The target was a putative HNHc nuclease from Eubacteriales, possibly a single domain of it, with the sequence: MHEYAEIKGYRELENGTELKVFVPKDIREYLKKYQKGGKVESELRLDDPRYISSRQRKAIYATVNDISDWYGEVPEYLKELLKAYYMIEQDRKYFSLSNCSMTEARMFIDYLLEFALKHDVALSESGLERTDNIDRYLWMCLKHRKCCICGAKGELHHIDTIGMGNDRRTLDDSKHRKISLCRTHHTEAHTIGVDSFNAKYKVKGIVYKEGEIDGRLD

The starting design was a 69-residue minibinder with the sequence: MALFPEIFFELFMSSKNYEYFPSEKFVELLKKSKDELKKDSDLDDDEIMMAEMRQMREAYREAIAEAKK

Here is the predicted structure of the unmutated complex.
């Protein structure tokens, strides 16, 4: 279920922020149905009311141009086609790239980059350079088994264990940082060391809940 | 598919009249087409999207070839 809501207040806690939220619809049946131990898990998206930035617009147009080269249609036409599919799949209202919010632009960038990952669209510039949400992009690379550096077929690696050899059976996968790398970039990470590799490419491993993404690729 | 000729017309007319691309109607037609393809199919959303894109490309090529006669 997706609903718009108003944050009416907040309180700082030691390890987080507590929010008071108003939903202008009756959602009591949903809350009763999906509660677990008196809690309902949800995803919160905070709107950024500022207009789309020039960086975001450039990332969108560059990615649309790459998809256009791959697909073989005029970029302006393909842009509107991909916007339409994005709006349908994400239940979004019509928007214009000339004046949409930063949040809308970020979500559309994520959609375009995931499309490129799913279909092996060659990007003229790394998705790392285009993403406005590095954690989401790295997660999409893990989800689709694509190298986050170059977009080639990737494998899941536990970045904290690079160089530890074959004794990995005792690791708690849900608590270790994970990254998707092709063989070439995995080898580079071994050669120059993880800290140097992460600094060179401006990447990191991410932690995610087990079951959100398949285990290691063979 | 019953909605395909309407989708094709919107794409074709929109590509010839770039400034007046009617995105809201286009989105509505694509949603109807997706709903029709899902009716008796176990295709996922991505498979439906790629099938629709392929059909639109073929129809566009056919329209261009017809216009050259």
């Amino acid at each position: 279920m997706h609903e718009y809501a108003e944050i009416k207040g907040y309180r700082e806690l030691e390890n987080g922020t507590e929010l008071k939220v108003f939903v202008p619809k009756d959602i009591r049946e949903y809350l009763k149905k999906y509660q677990k131990g008196g809690k309902v898990e949800s995803e919160l998206r905070l709107d950024d009311p500022r207009y789309i930035s020039s960086r975001q617009r450039k990332a969108i147009y560059a990615t649309v141009n790459d998809i256009s080269d791959w697909y073989g249609e005029v970029p302006e036409y393909l842009k509107e086609l991909l916007k339409a599919y994005y709006m349908i799949e994400q239940d979004r209202k019509y928007f214009s790239l000339s004046n949409c919010s930063m949040t809308e632009a970020r979500m559309f960038i994520d959609y375009l980059l995931e499309f490129a990952l799913k279909h092996d669209v060659a990007l003229s510039e790394s998705g790392l350079e285009r993403t406005d949400n590095i954690d989401r992009y790295l997660w999409m690379c893990l989800k689709h088994r694509k190298c986050c550096i170059c977009g080639a077929k990737g494998e899941l690696h536990h970045i904290d264990t690079i160089g530890m050899g074959n004794d990995r059976r005792t690791l708690d996968d849900s608590k270790h940082r994970k990254i998707s790398l092709c063989r070439t970039h995995h080898t580079e990470a071994h050669t120059i060391g993880v800290d140097s590799f992460n600094a060179k490419y401006k990447v990191k491993g991410i932690v995610y809940k087990e079951g959100e993404i398949d285990g290691r690729l063979d | 598919m019953a909605l395909f000729p309407e989708i094709f017309f919107e794409l074709f007319m929109s590509s010839k009249n770039y400034e007046y691309f009617p995105s809201e109607k286009f989105v509505e037609l694509l949603k109807k087409s997706k709903d029709e393809l899902k009716k008796d199919s176990d295709l996922d959303d991505d498979e439906i999207m790629m099938a629709e894109m392929r059909q639109m490309r073929e129809a566009y090529r056919e329209a261009i070839a017809e216009a050259k006669k």

The site on the target was mostly helical. It comprised a hydrophobic surface including Tyr71, Tyr77, Leu81, Ala84, Tyr85, Ile88 and Phe115, together with polar residues such as Glu73, Glu80, Lys118 and His119. All structures and binding outcomes described here were computed, not measured.

In the first step, binding with L30Y was predicted to worsen. Leu30, in the binder's second helix, had rested against the target's Tyr85 and Ile88, and the variant could not be placed reliably. A tyrosine may have been too bulky for this space.

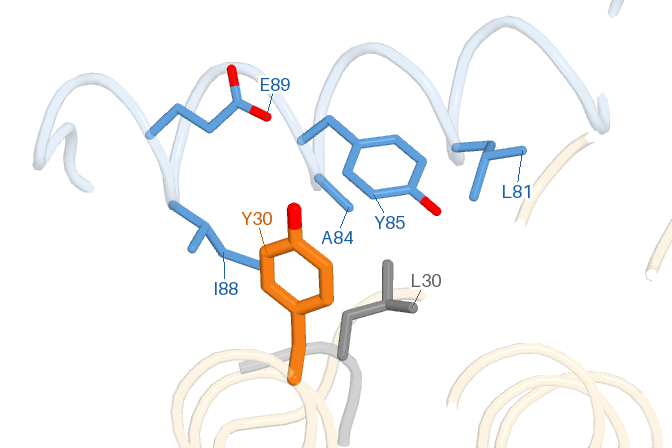
L30Y near the target's Ala84, Tyr85 and Ile88, with the old side chain gray, the new one orange and target residues blue. Dashes in these pictures mark polar contacts in a single prediction; the text goes by what most predictions agree on, which may be fewer bonds.

The binder bearing M49A was expected to engage the target less tightly than the starting design. Met49, in the third helix, had touched the target's Tyr85 and Phe115. No dependable complex emerged, plausibly because alanine was too short to reach these rings.

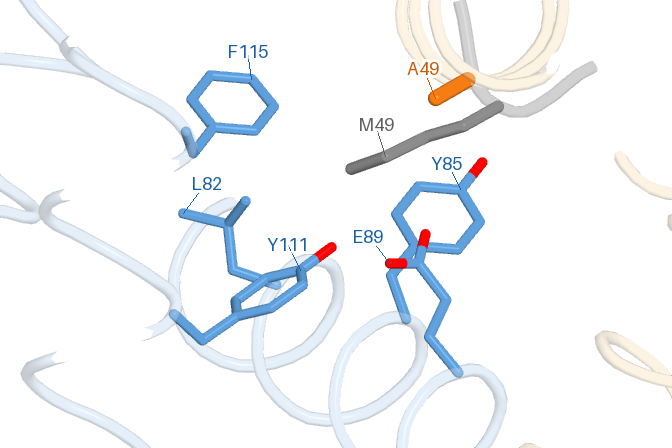
M49A beside the target's Tyr85 and Phe115.

The variant combining E52F, R54Q and M56V had a lower computed affinity. In the binder's third helix, Glu52 had hydrogen-bonded to the target's Tyr85, Arg54 had grazed Tyr71, and Met56 had covered Leu81. Phenylalanine could not supply that hydrogen bond and valine had less reach, but the variant's position was uncertain and no single mutation could be blamed.

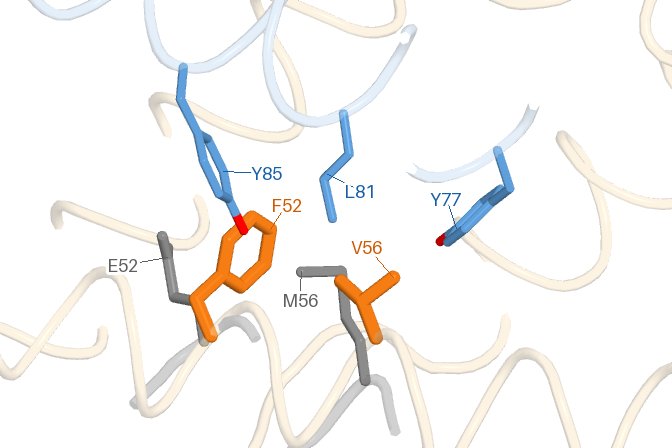
M56V and E52F with the target's Tyr77, Leu81 and Tyr85.

With D46G, predicted binding deteriorated. The binder's Asp46 had formed a salt bridge with Lys118 and a hydrogen bond with His119. The variant found no convincing placement, perhaps because glycine both removed the side chain and loosened the third helix.

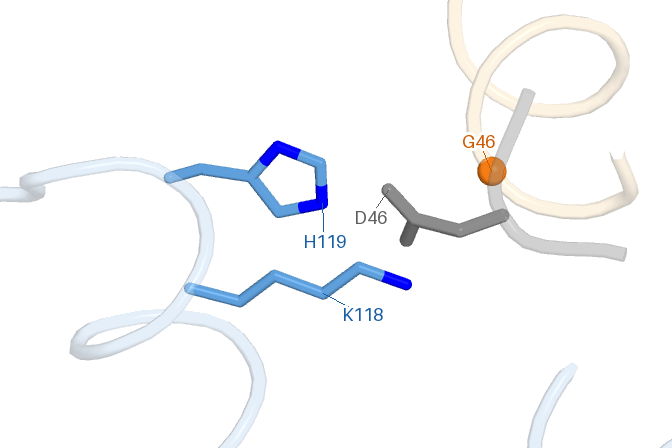
D46G opposite the target's Lys118 and His119.

When Y18A was introduced, modelled binding held about steady, and the mutation was not kept. The binder's loop residue Tyr18 had leaned on the target's Glu76, whereas alanine made no lasting contact. The binder also lost its Asp46 hydrogen bond to His119 and its Met50 contact with Phe115, so these interactions appeared dispensable.

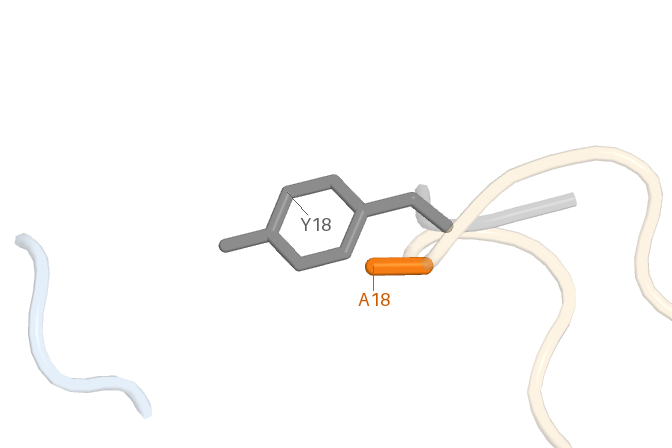
Y18A, with the old binder laid onto the new pose and no target residue near enough to draw.

Binding with F21H, M50K and M53Y together was predicted to weaken. The binder's Phe21 had met Glu80, Met50 had met Phe115 and His119, and Met53 had nestled among Tyr71, Leu81, Tyr85 and Phe115. The complex could not be modelled with confidence. Crowding at position 53 and a charge near Phe115 were both possible causes.

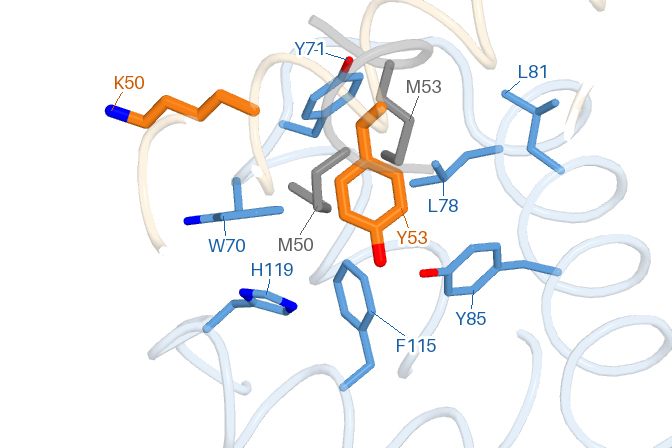
M53Y and M50K among the target's Tyr71, Leu81, Tyr85, Phe115 and His119.

The binder bearing L11H, L30N and E52D was expected to hold the target less tightly, leaving the starting design still the best so far. Its leucines had touched the target's Tyr77 (from position 11) and Tyr85 and Ile88 (from position 30). Making both polar while shortening the hydrogen-bonding side chain at 52 gave no reliable pose, although the effects could not be separated.

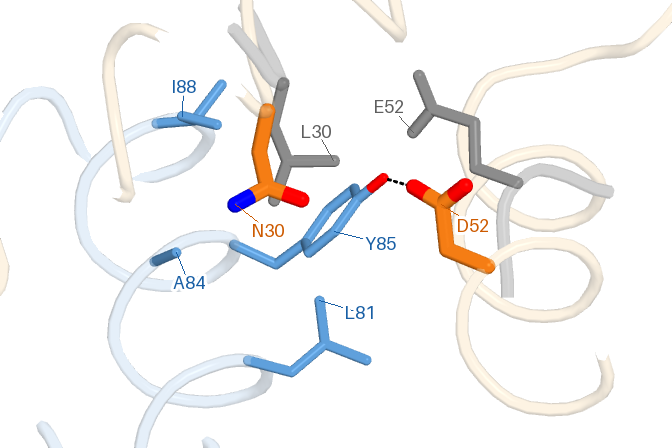
L30N and E52D near the target's Leu81, Ala84, Tyr85 and Ile88.

The F21P variant's computed affinity was about the same, and it was set aside. Proline gave up the loop's contact with the target's Glu80, and Tyr18 left Glu76. Meanwhile the binder's Tyr20 reached Tyr77 and Val27 reached Met87, which may have compensated.

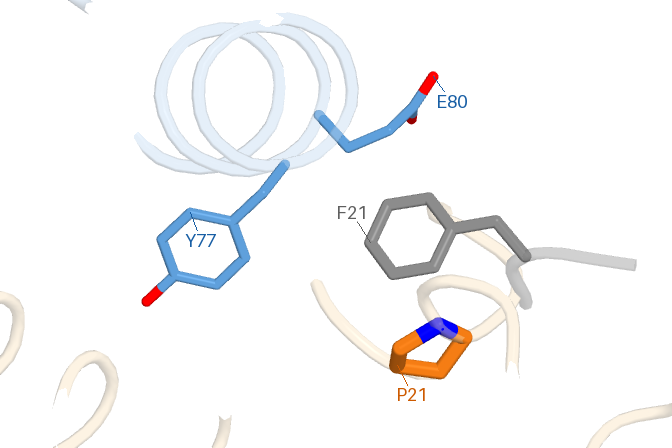
F21P beside the target's Tyr77 and Glu80.

With Y60R, predicted binding improved greatly, and this variant became the best design so far. Tyr60, in the third helix, had merely lain against the target's Glu73. Arginine formed a salt bridge with that residue and also lay along Tyr77. Its positive tip and long aliphatic stem evidently suited an acid next to an aromatic ring, outweighing the loss of the Tyr18 contact with Glu76 and the Asp46 hydrogen bond to His119.

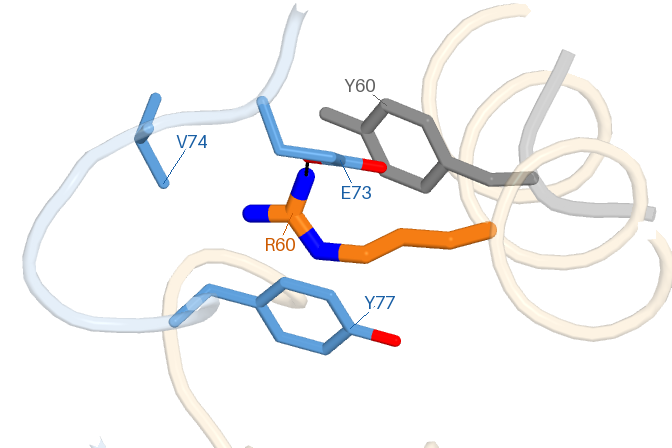
Y60R with the target's Glu73, Val74 and Tyr77.

When K31I, M49V and M56S were introduced into this design, modelled binding declined sharply. The binder's Lys31 had touched Ile88, Met49 had touched Tyr85 and Phe115, and Met56 had touched Leu81 and Tyr85. No trustworthy complex resulted, possibly because shortening both methionines stripped cover from the hydrophobic surface.

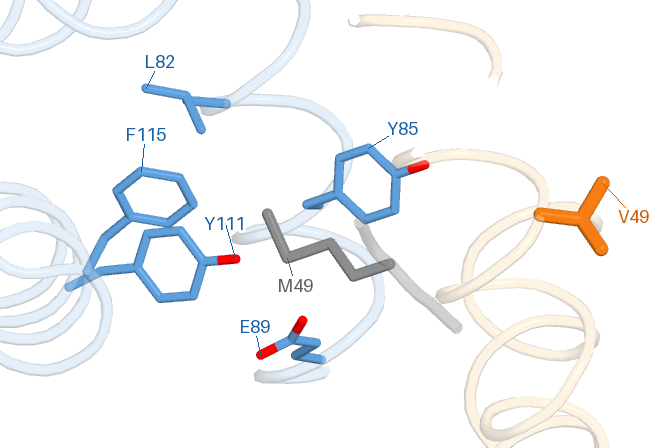
M49V near the target's Tyr85 and Phe115, with the variant laid onto the earlier design's pose.

Binding with M56S alone was predicted to worsen. Serine hydrogen-bonded to the target's Tyr77 but gave up methionine's contacts with Leu81 and Tyr85, and the binder's Arg57 lost touch with Glu73. The new polar bond apparently did not repay the lost hydrophobic packing. The drop was smaller than in the previous step, suggesting that K31I, M49V or both had added to that loss.

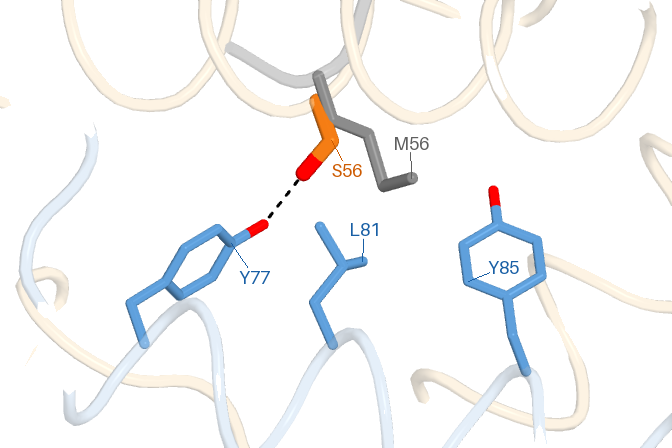
M56S facing the target's Tyr77, Leu81 and Tyr85.

The binder bearing D46E was expected to engage the target about as tightly as the best design so far, and was not adopted. The longer acid kept the salt bridge with Lys118 and regained the hydrogen bond to His119, while the binder's Phe21 and Pro22 met Glu76 and Glu80, respectively. These extra contacts brought no evident gain.

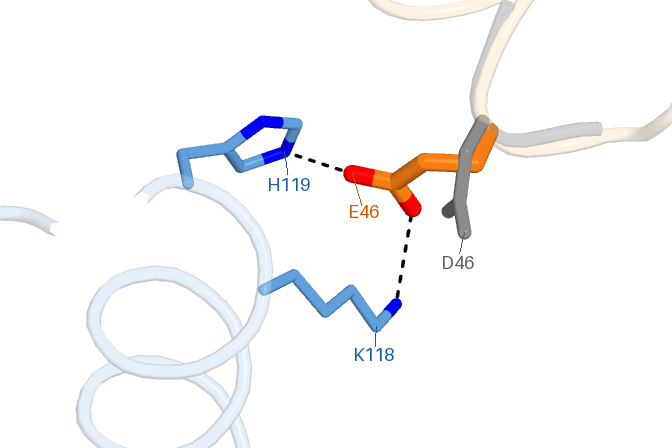
D46E with the target's Lys118 and His119.

The variant combining E10Q, Y18F and M56S had a far lower computed affinity and no reliable pose. Only Met56 among the replaced residues had been in steady contact, with the target's Leu81 and Tyr85. The contacts did not explain why the decline exceeded that of M56S alone.

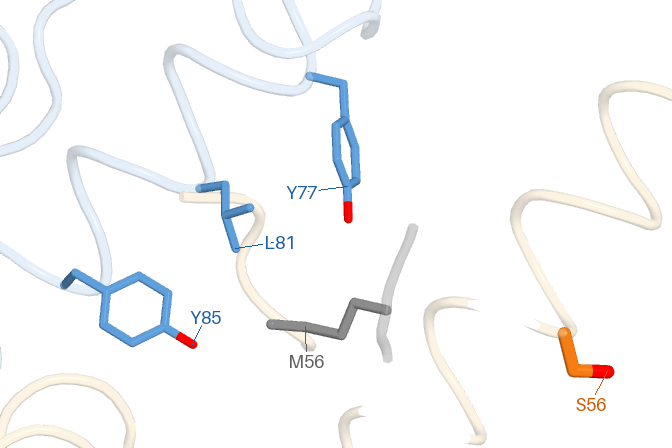
M56S near the target's Tyr77, Leu81 and Tyr85, with the variant laid onto the earlier design's pose.

With L11F, predicted binding improved, and the mutation was carried forward alongside Y60R. By then Leu11, in the first helix, had no persistent target contact, and neither did phenylalanine. However, the binder's Phe21 gained contact with Glu76, and Ser23 settled against Glu80 with a backbone hydrogen bond. The larger ring may have acted indirectly, by repositioning the loop and the start of the second helix.

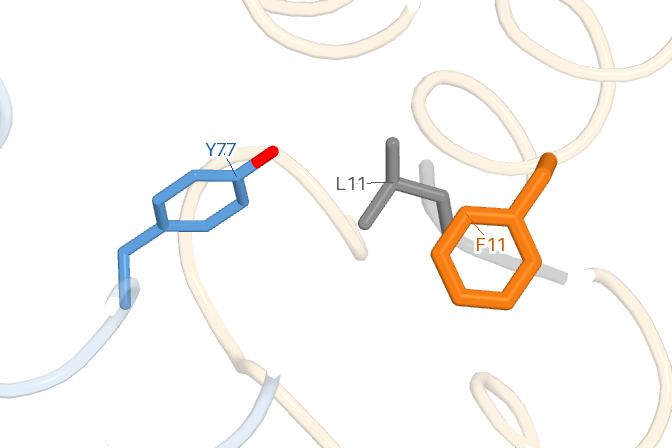
L11F and the target's Tyr77.

When P22S, E24Y and L30I were added together, modelled binding improved, giving a new best design so far. Ser22 brushed the target's Glu80, where proline had made no steady contact, and Tyr24 only skimmed Tyr94, against which glutamate had rested. Ile30 retained leucine's contacts with Tyr85 and Ile88 and added Ala84, which the binder's Phe26 left. Isoleucine seemed to suit this hydrophobic patch, but the gain could be credited only to the set.

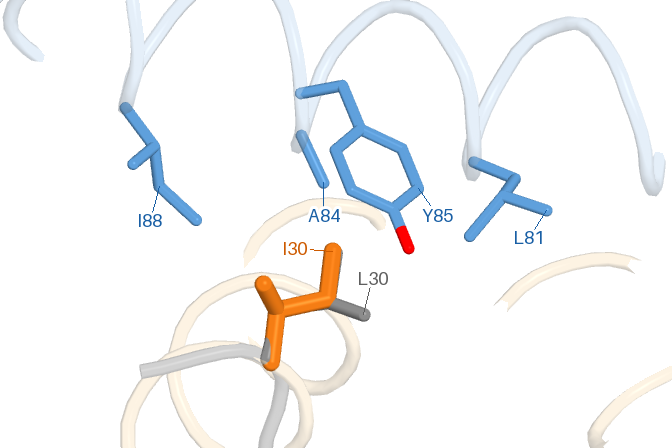
L30I against the target's Leu81, Ala84, Tyr85 and Ile88.

Binding with D46Q was predicted to hold about steady, and aspartate was retained. Glutamine exchanged the salt bridge to the target's Lys118 for contact with His119. The charge therefore seemed inessential, and the earlier loss with glycine more likely reflected a missing side chain or a less stable helix.

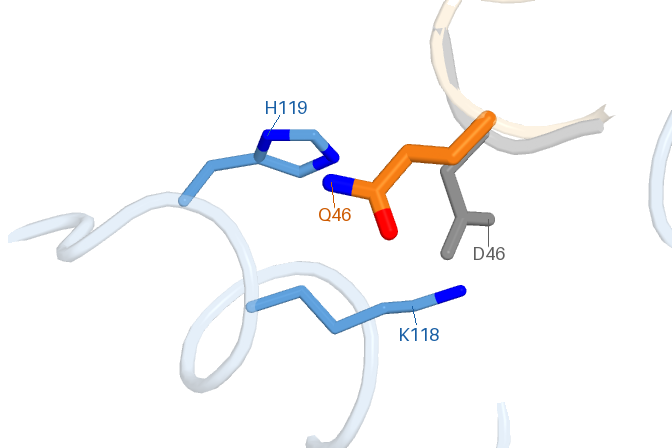
D46Q beside the target's Lys118 and His119.

The binder bearing R54V was expected to engage the target far less tightly, and was discarded. Arg54 had taken part in a backbone hydrogen bond with the target's Tyr71, which valine scarcely touched. The binder's Arg61 lost its salt bridge to Glu73, Phe21 left Glu76, and Asp46 came close to the like-charged Glu89, although Arg60 gained packing against Glu73. These scattered changes suggested that valine, which is poorly suited to helices, had shifted the third helix.

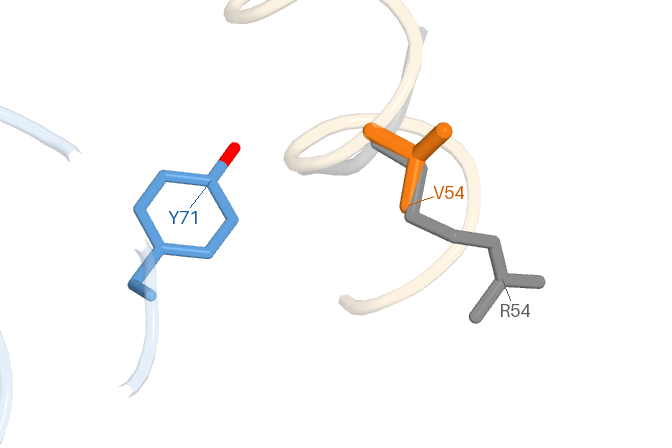
R54V next to the target's Tyr71.

The best design overall carried L11F, P22S, E24Y, L30I and Y60R. It had a confidently modelled interface and was predicted to bind far better than the start. Its sequence was: MALFPEIFFEFFMSSKNYEYFSSYKFVELIKKSKDELKKDSDLDDDEIMMAEMRQMREARREAIAEAKK

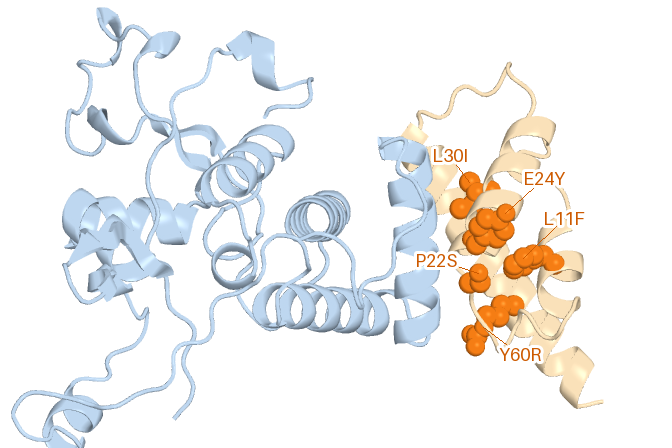
The final complex, with the target pale blue, the binder pale orange and side chains that differ from the start as orange spheres.

Taken together, the predictions favored covering the target's Tyr71, Leu81, Tyr85 and Phe115 with long, flexible hydrophobic side chains, supplied by the binder's Met49, Met50, Met53 and Met56, with Glu52 hydrogen-bonding to Tyr85. They favored a medium-sized aliphatic residue at binder position 30, facing Ala84, Tyr85 and Ile88, and phenylalanine at 11, apparently as indirect support. The clearest gain came from arginine at 60, which paired with the target's Glu73 in a region also engaged by the binder's Arg54, Arg57 and Arg61. Position 46 accepted aspartate, glutamate or glutamine, and loop positions 18 and 21 each tolerated losing their ring. The changes to avoid, by these predictions, were small residues at 49 or 56, tyrosine at 30, glycine at 46 and valine at 54.